Redesigning a minibinder for a rat lectin-like receptor

The target was the C-type lectin domain of rat killer cell lectin-like receptor subfamily B member 1B, allele A. The site consisted of a beta strand and a neighboring helix with both hydrophobic and charged side chains.

Target sequence: HQDKCFHVSQTSITWKGSLADCGGKGATLLLVQDQEELRFLRNLTKRISSSFWIGLSYTLSDEKWKWINGSTLNSDALNITGDTEKDSCASVSQDKVLSESCDSDNIWICQ

Starting 65-residue minibinder: MLIDMFAILLKGGPYVLIYVLEENGFLYYEAIYFDDDRGIEEFVSRDDSLEQVLEDIREYVRRRN

The predicted pose of the binder on its target:
């Protein structure tokens, strides 16, 4: 098994800004692929006491959450808290995945 | 002052945090191992060379296995 390396930012910016920053480093915003990664994220949010952007967004026109690789979120895999009355972006905070305005500022994680 | 942070997720759930720090105009790196299931938090390395810190992490993980 290969260890996984992540960059955790120390500044806060919009979701699009975060995506662009990861892209400039040859990386992407985090895609949560399995339960081991989810458990790691939960532990990390508790340790740093902060929320962070992940590579998941919602468009009102599609009415679906999609990862940045184009795949659709399996609704059984993650429970997302918050309304989706407009285009939204996902962040992780304290054991929860939140729906937030994509113009909000959060730290982010690149993979 | 903390200026950046990286995480290495290890097999089985433990992880190492690498802090990028600046003091008095000098950058250095500090690595700490965490196993939250067991309540373990251990210092691994501190050095001004990231290559050295990464080598120290590799050795630390090897010794734990």
């Amino acid at each position: 098994h290969q260890d996984k390396c992540f960059h955790v930012s120390q500044t806060s910016i919009t979701w699009k800004g975060s995506l662009a920053d990861c892209g400039g480093k040859g990386a992407t915003l985090l895609l949560v692929q399995d339960q081991e990664e989810l458990r790691f994220l939960r532990n990390l949010t508790k340790r740093i006491s902060s929320s962070f952007w992940i590579g998941l967004s919602y468009t009102l026109s599609d009415e679906k959450w999609k990862w940045i690789n184009g795949s659709t979120l399996n609704s059984d895999a993650l429970n997302i808290t918050g309304d989706t009355e407009k285009d939204s972006c996902a962040s992780v905070s304290q054991d929860k995945v939140l729906s937030e305005s994509c113009d909000s500022d959060n730290i982010w994680i690149c993979q | 002052m903390l200026i950046d942070m990286f995480a290495i997720l290890l097999k089985g759930g433990p992880y190492v945090l690498i802090y990028v720090l600046e003091e008095n105009g000098f950058l250095y790196y500090e690595a700490i191992y965490f196993d939250d299931d067991r309540g373990i938090e251990e210092f691994v390395s501190r050095d001004d060379s990231l290559e050295q810190v990464l080598e120290d992490i590799r050795e630390y993980v090897r010794r734990r296995n």

The binder's first strand paired with the target backbone at Lys4, Phe6 and Val8, while its sheet and loops met the target helix around Phe40, Asn43, Leu44 and Arg47. All structures and binding effects here came from prediction, and none was measured. Each mutant was built on the best design so far, called the reference, and compared with it.

The first mutant was L2I/M5I/G12D. Binder Leu2 touched target Gln10, Met5 lay against target Val8, Gln10 and Ile48, and the Gly12 backbone hydrogen-bonded to target Glu36. It came out behind in the prediction. The backbone bonds survived, but Ile2 only grazed Gln10 and Ile5 no longer reached Ile48, so the beta-branched side chains may have covered this patch less well.

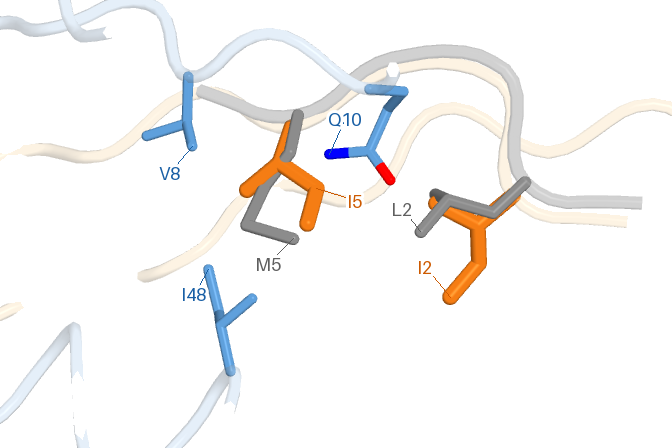
M5I and L2I beside target Val8, Gln10 and Ile48, with old side chains gray, new ones orange and target residues blue. Dashes in these pictures mark polar contacts in a single prediction; some don't hold up in repeat predictions, and the text doesn't count them.

L10F/G13R/D37Y changed marginal positions: binder Leu10 brushed target Asp3 and Glu36, Gly13 brushed target Glu36 and Arg39, and Asp37 brushed that same arginine. The prediction put it behind. Phe10 settled against Asp3, but Arg13 and Tyr37 added little. Hydrogen bonds from binder Gly12 and Tyr15 disappeared, which may have outweighed the new packing.

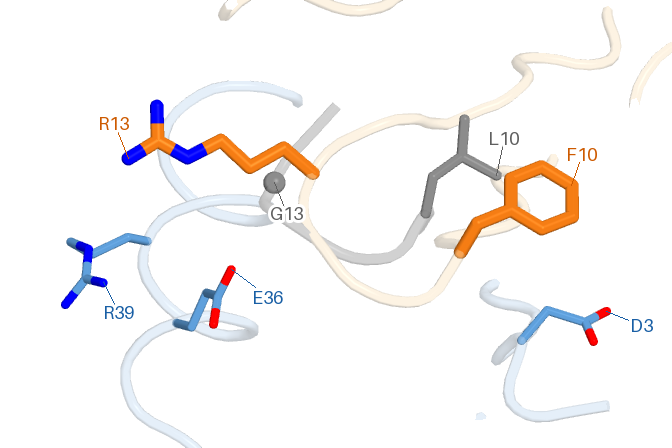
L10F and G13R with target Asp3, Glu36 and Arx39's neighborhood, showing Arg39 itself.

In L10Q/L17M/E41V, binder Leu10 was peripheral, Leu17 rested on target Leu44, and Glu41 formed a salt bridge with target Arg47. This mutant came out far behind, with no reliable binding arrangement predicted. Valine could not preserve the salt bridge, but any of the substitutions might have contributed.

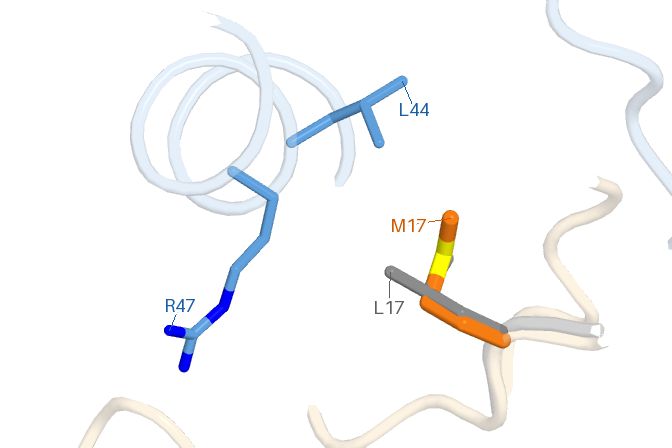
L17M near target Leu44 and Arg47.

Next came A7L/D36E/D37A/E41D. Binder Ala7 touched target Phe40, Asp36 and Glu41 both paired with target Arg47, and Asp37 was marginal. The result was far behind in the prediction. Leu7 reached target Phe6, Phe40 and Leu44, and binder Glu36 kept its salt bridge, but the shorter Asp41 nearly lost Arg47. Binder Leu9, Tyr15 and Leu17 also lost contacts, suggesting that bulk at position 7 pushed its neighbors away.

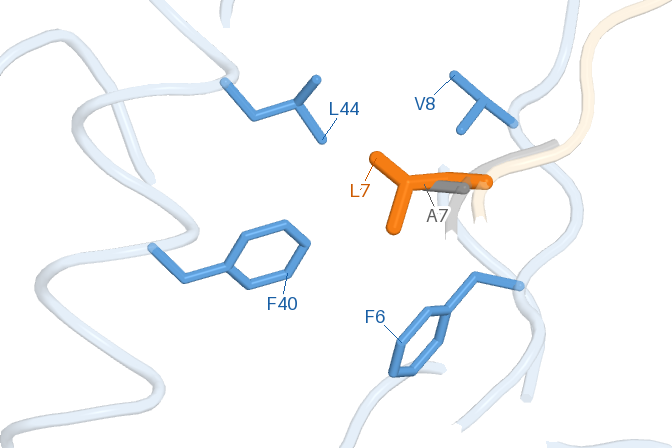
A7L among target Phe6, Val8, Phe40 and Leu44.

A7G/G13L/R38E altered binder Ala7, which lay against target Phe40, along with the marginal Gly13 and Arg38, which had no lasting contact. It came out ahead in the prediction and became the reference. Gly7 gave up Phe40 but kept its backbone bond to target Phe6, while Leu13 met target Glu36, Arg39 and Phe40. Binder Leu17 now reached target Phe6, perhaps because glycine left room. Glu38 made no steady contact, and the credit could not be divided.

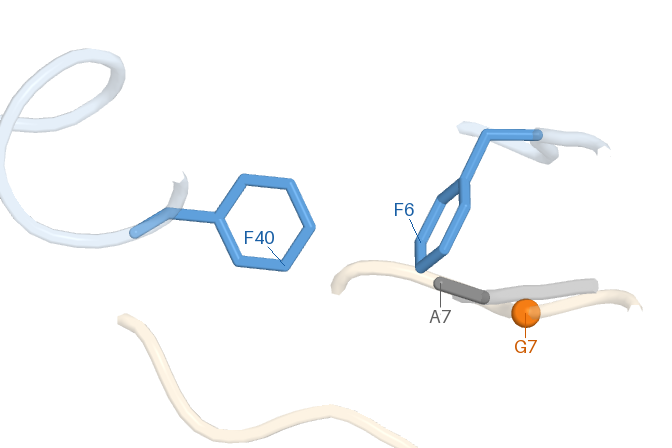
A7G beside target Phe6 and Phe40.

I8F/L13G/N65Q replaced binder Ile8, which touched target Asp3, the new Leu13 against the target helix, and Asn65, away from the interface. This combination landed behind in the prediction. Phe8 lay against target Cys5, and the backbones of binder Gly12 and Gly13 bonded to target Glu36. Those gains apparently did not repay the loss of the leucine's packing.

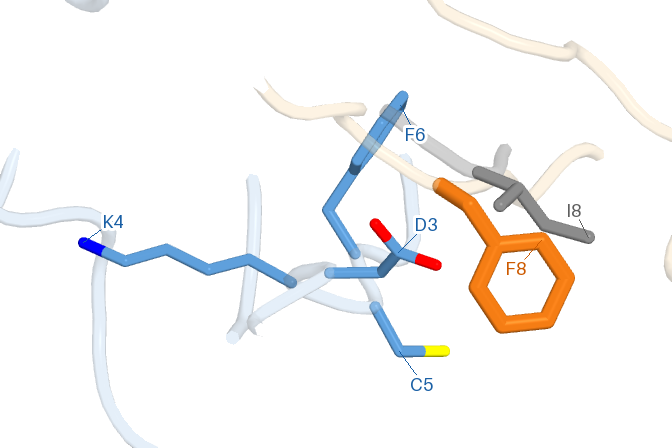
I8F with target Asp3, Lys4, Cys5 and Phe6.

I8F/L13G/Y15I made the same changes to binder Ile8 and Leu13, and also replaced Tyr15, which touched target Phe40 and hydrogen-bonded to target Arg47. The prediction placed it ahead, and all three substitutions entered the reference. Ile15 nestled against target Phe6, Phe40 and Asn43, the backbones of binder Gly13 and Asp36 bonded to Asn43, and Phe8 again met target Cys5. Only Y15I and the remote N65Q distinguished this mutant from the previous one, so isoleucine probably made the difference, perhaps by letting the sheet sit closer to the helix.

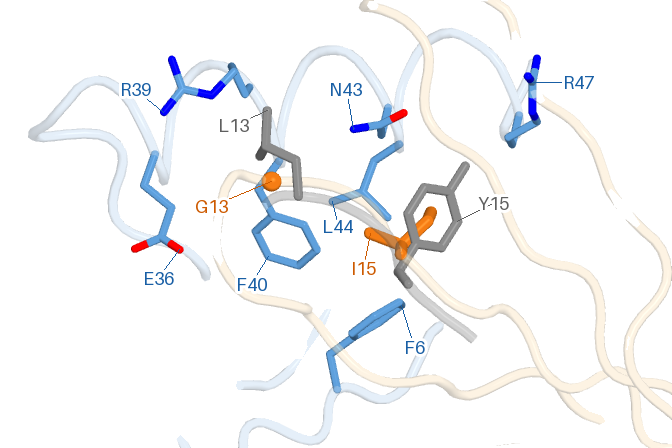
Y15I and L13G facing target Phe6, Glu36, Arg39, Phe40, Asn43, Leu44 and Arg47.

G7A/F8I/I15Y/E51L restored three starting residues and changed the noncontacting binder Glu51. Binder Gly7 had paired with the target strand, Phe8 had touched target Cys5, and Ile15 had met target Phe6, Phe40 and Asn43. The mutant came out far behind in the prediction. Tyr15 regained its bond to target Arg47 and Ala7 touched Phe40, but Ile8 made only glancing contact, Gly13 lost Asn43, and Leu17 lost Phe6 and Arg47. Smaller residues at 7 and 15 seemed to permit a better overall fit.

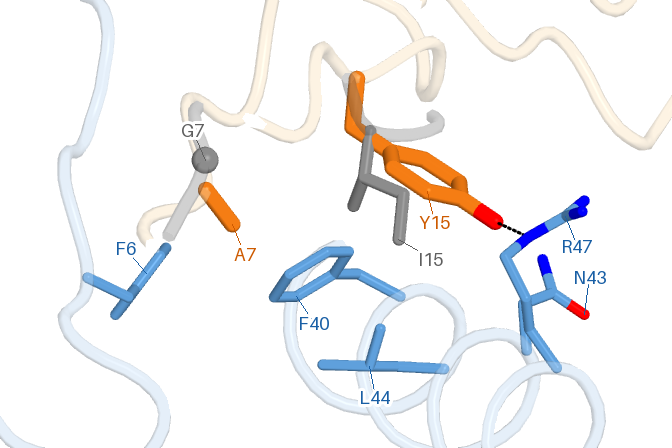
I15Y and G7A with target Phe6, Phe40, Asn43, Leu44 and Arg47.

In F26Y/D36E/E41K/E55K, binder Asp36 had a backbone bond to target Asn43 and touched target Lys46, while Glu41 by now only skimmed target Arg47. Binder Phe26 and Glu55 had no steady partners. This set came out ahead in the prediction and was carried forward whole. The longer binder Glu36 kept its predecessor's contacts, leaned on Asn43 and formed a salt bridge with Arg47. That reach was a plausible benefit here, although D36E had also appeared in an earlier losing combination. Lys41 put a positive charge near Arg47, so its contacts did not explain the gain.

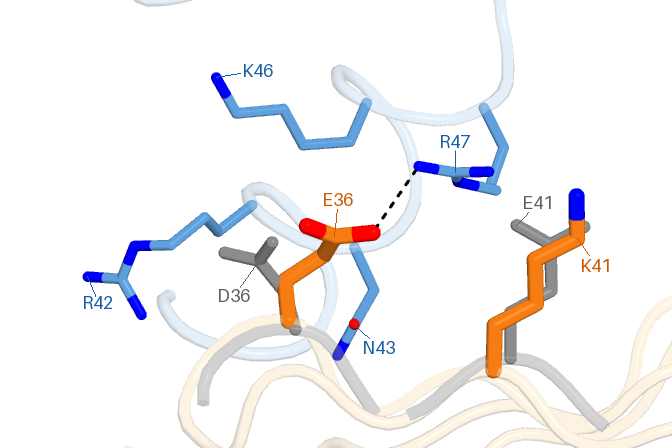
D36E and E41K near target Arg42, Asn43, Lys46 and Arg47.

I3H/I15F/V16S changed binder Ile15, seated against target Phe6, Phe40 and Asn43, plus Ile3 and Val16, which grazed target Gln10 and Phe6 respectively. It fell far behind in the prediction and had no dependable placement. A ring at 15 may have been too bulky, and serine may have weakened the binder's strand.

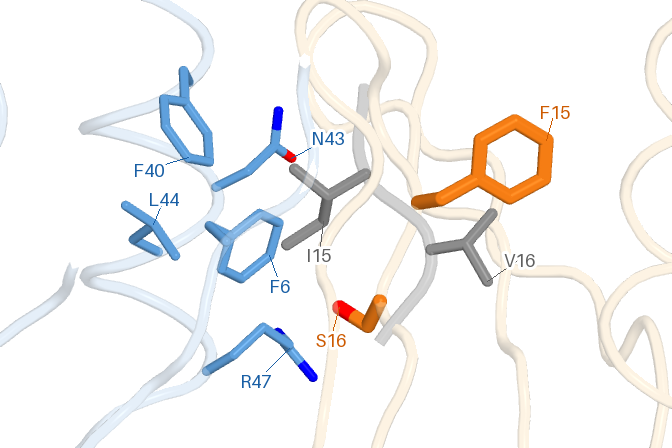
I15F and V16S overlaid on the reference pose, with target Phe6, Phe40, Asn43, Leu44 and Arg47.

M5I/G13I/E36Y involved binder Met5, paired with target Val8, Gly13, bonded to target Asn43, and Glu36, bridging to target Arg47. The prediction left it far behind, with the complex uncertain. Tyrosine removed the acidic charge. Isoleucine may have crowded position 13, though leucine had fitted there when residue 15 was tyrosine.

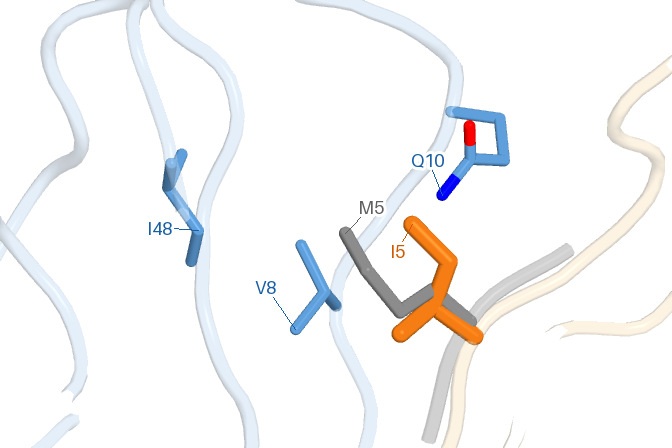
M5I overlaid on the reference pose, beside target Val8, Gln10 and Ile48.

D4E/G7V/E36D/Y60F altered binder Asp4, hydrogen-bonded to target His7, the strand-pairing Gly7, the salt-bridging Glu36 and the noncontacting Tyr60. It too came out far behind in the prediction. Glu4 kept its bond and Asp36 paired with target Lys46 instead of Arg47. Val7 reached target Leu44, but binder Ile15 lost target Phe6 and Gly12 lost its backbone bond. As with leucine, a side chain at 7 appeared to gain contact at the expense of others.

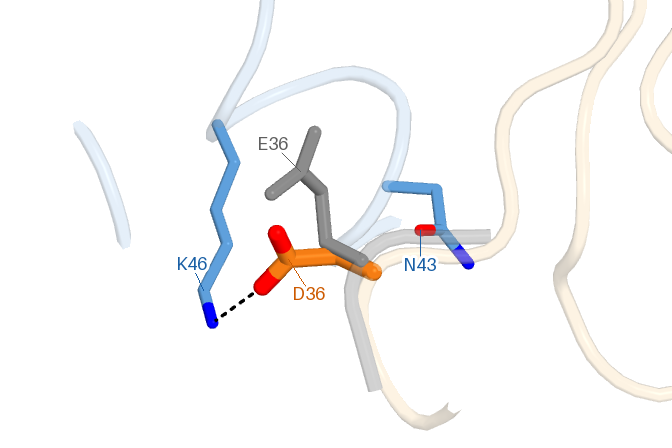
E36D with target Asn43 and Lys46, the old binder overlaid on the new pose.

D4F/M5I/F8G/D35H centered on the pairing strand, where binder Asp4, Met5 and Phe8 met target His7, Val8 and Cys5 respectively. Binder Asp35 just reached target Asn43. Far behind in the prediction, the mutant had no trustworthy docking. Losing the aspartate's hydrogen bond and placing a second glycine beside Gly7 could both have loosened the strand.

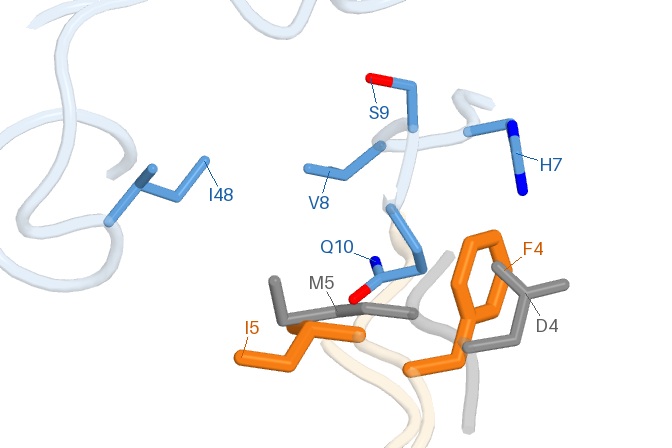
D4F and M5I overlaid on the reference pose, with target His7, Val8, Ser9, Gln10 and Ile48.

F6T/L9F/L10Q/E36P replaced binder Phe6, which lay on target His7, Leu9, which met target Lys4 and Phe40, the peripheral Leu10, and Glu36 beside the target helix. The prediction put it far behind and left its position unresolved. Proline removed both a charge and a backbone NH, while the strand substitutions may have spoiled the packing.

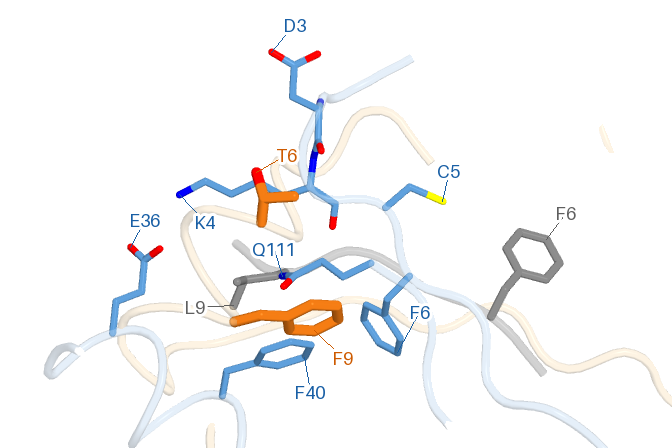
L9F and F6T overlaid on the reference pose, with target Asp3, Lys4, Cys5, Phe6, Glu36, Phe40 and Gln111.

F6Y/I15L/E36K changed binder Phe6 on target His7, Ile15 against the target's phenylalanines, and Glu36 next to target Lys46 and Arg47. It came out far behind, without a credible predicted complex. Charge reversal beside those basic residues was a likely cost, although the two conservative substitutions could not be cleared.

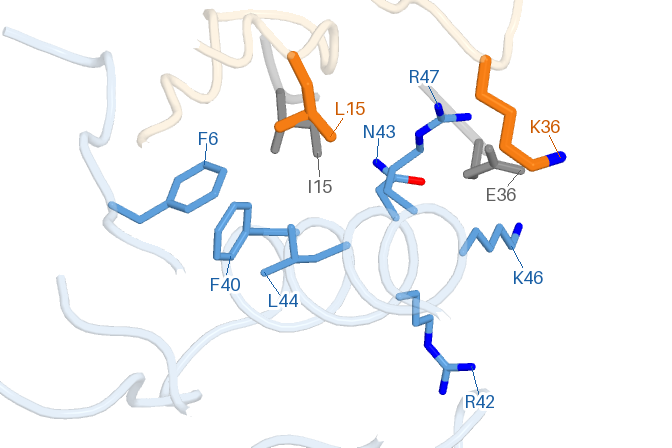
I15L and E36K with target Phe6, Phe40, Arg42, Asn43, Leu44, Lys46 and Arg47.

L9I/I15M/L17Y/D35F reshaped the hydrophobic face. Binder Leu9 and Ile15 shared target Phe40, Leu17 touched target Phe6 and Arg47, and Asp35 was marginal. The prediction again fell far behind, with no settled binding mode. Shape probably mattered here as well as hydrophobicity, but no single substitution could be blamed.

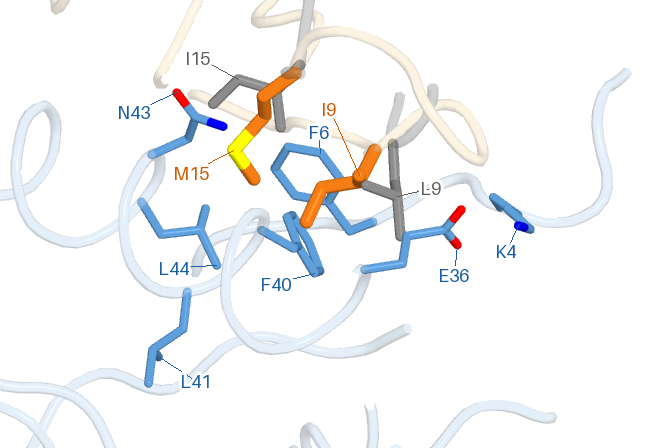
L9I and I15M overlaid on the reference pose, with target Lys4, Phe6, Glu36, Phe40, Leu41, Asn43 and Leu44.

In I3L/M5Y/L54N, binder Ile3 grazed target Gln10, Met5 paired with target Val8, and Leu54 lay in the binder's helix, off the interface. This mutant ended far behind in the prediction. Leu3 stayed marginal, and Tyr5 touched Val8 and Gln10 but lost the backbone bond. The strand pairing may have frayed, or the polar Asn54 may have unsettled the binder's fold.

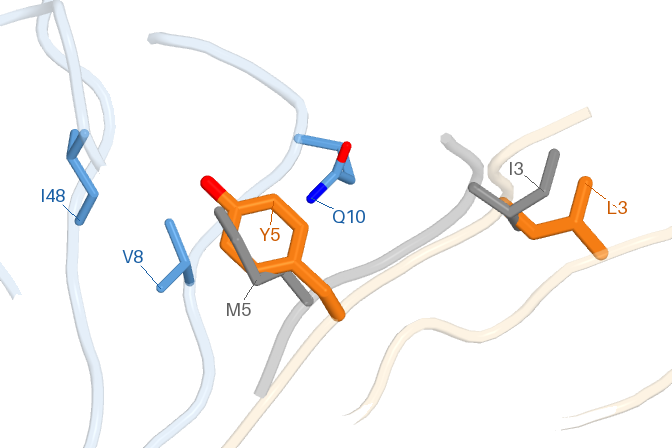
M5Y and I3L beside target Val8, Gln10 and Ile48.

D4H/G12W/G13Y replaced binder Asp4, bonded to target His7, and Gly12 and Gly13, whose backbones bonded to target Glu36 and Asn43 respectively. It came out far behind, and the prediction found no convincing fit. Two large rings probably suited this close-fitting turn poorly.

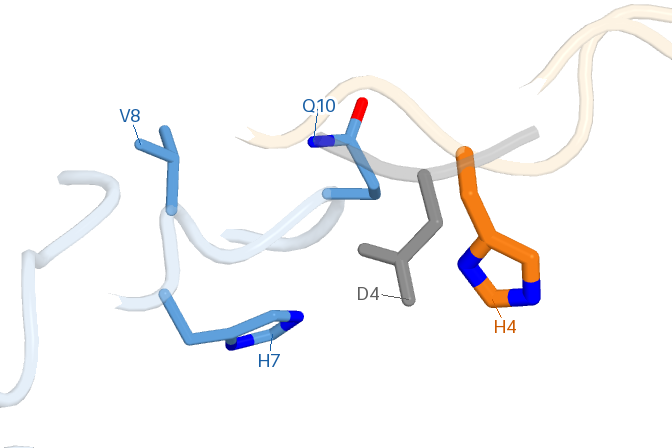
D4H overlaid on the reference pose, with target His7, Val8 and Gln10.

L10H/F34D/D35E/L54F changed binder Phe34, which lay against target Arg47, the marginal Leu10 and Asp35, and the noncontacting Leu54. The prediction ranked it far behind. His10 gained a hydrogen bond to target Asp3, but Asp34 scarcely reached Arg47, and binder Gly13 and Glu36 both lost their bonds to target Asn43. An opposite charge apparently did not replace the ring's broad contact with arginine.

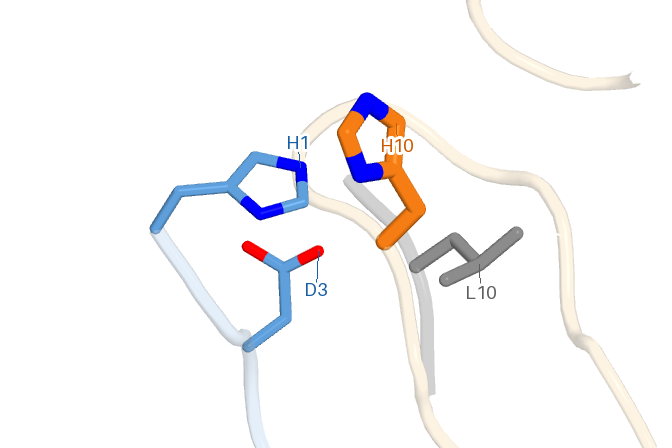
L10H near target His1 and Asp3.

The best design overall was the reference established by F26Y/D36E/E41K/E55K. It differed from the start by A7G/I8F/Y15I/F26Y/D36E/R38E/E41K/E55K and came out far ahead of it in the prediction, with a confidently modelled interface.

Final sequence: MLIDMFGFLLKGGPIVLIYVLEENGYLYYEAIYFDEDEGIKEFVSRDDSLEQVLKDIREYVRRRN

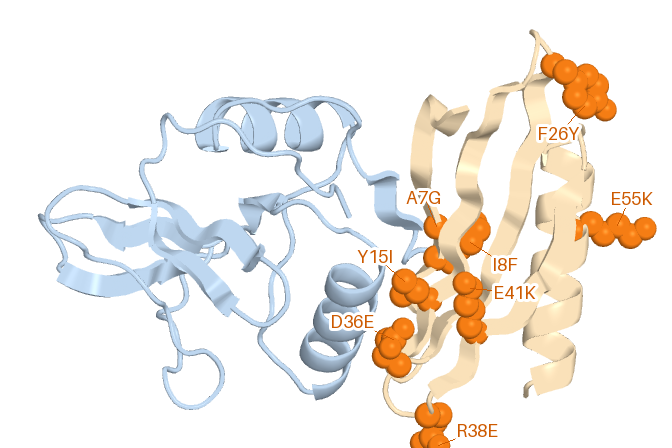
The final complex, with the target pale blue, the binder pale orange and side chains that differ from the start as orange spheres.

The predictions favored a binder strand that stayed paired with target Lys4, Phe6 and Val8 through the backbones of Leu9, Gly7 and Met5. Along it, binder Asp4 and Phe6 met target His7, and Phe8 covered target Cys5. Against the target's Phe6 and Phe40, they favored no side chain at binder position 7 and a compact, branched isoleucine at 15, flanked by leucines at 9 and 17. Glycines at 12 and 13 let the binder backbone reach the helix.

For the helix's basic residues, the favored partners were binder Phe34 and Glu36 at target Arg47, and Asp37, which in the final model formed salt bridges with target Arg39 and Arg42. The predictions argued against bulk at 7, a ring at 15, replacing Met5, large aromatics in the glycine turn, and losing the long acidic side chain at 36. Because substitutions always came in groups, these preferences remained inferences, with Ile15 the best supported.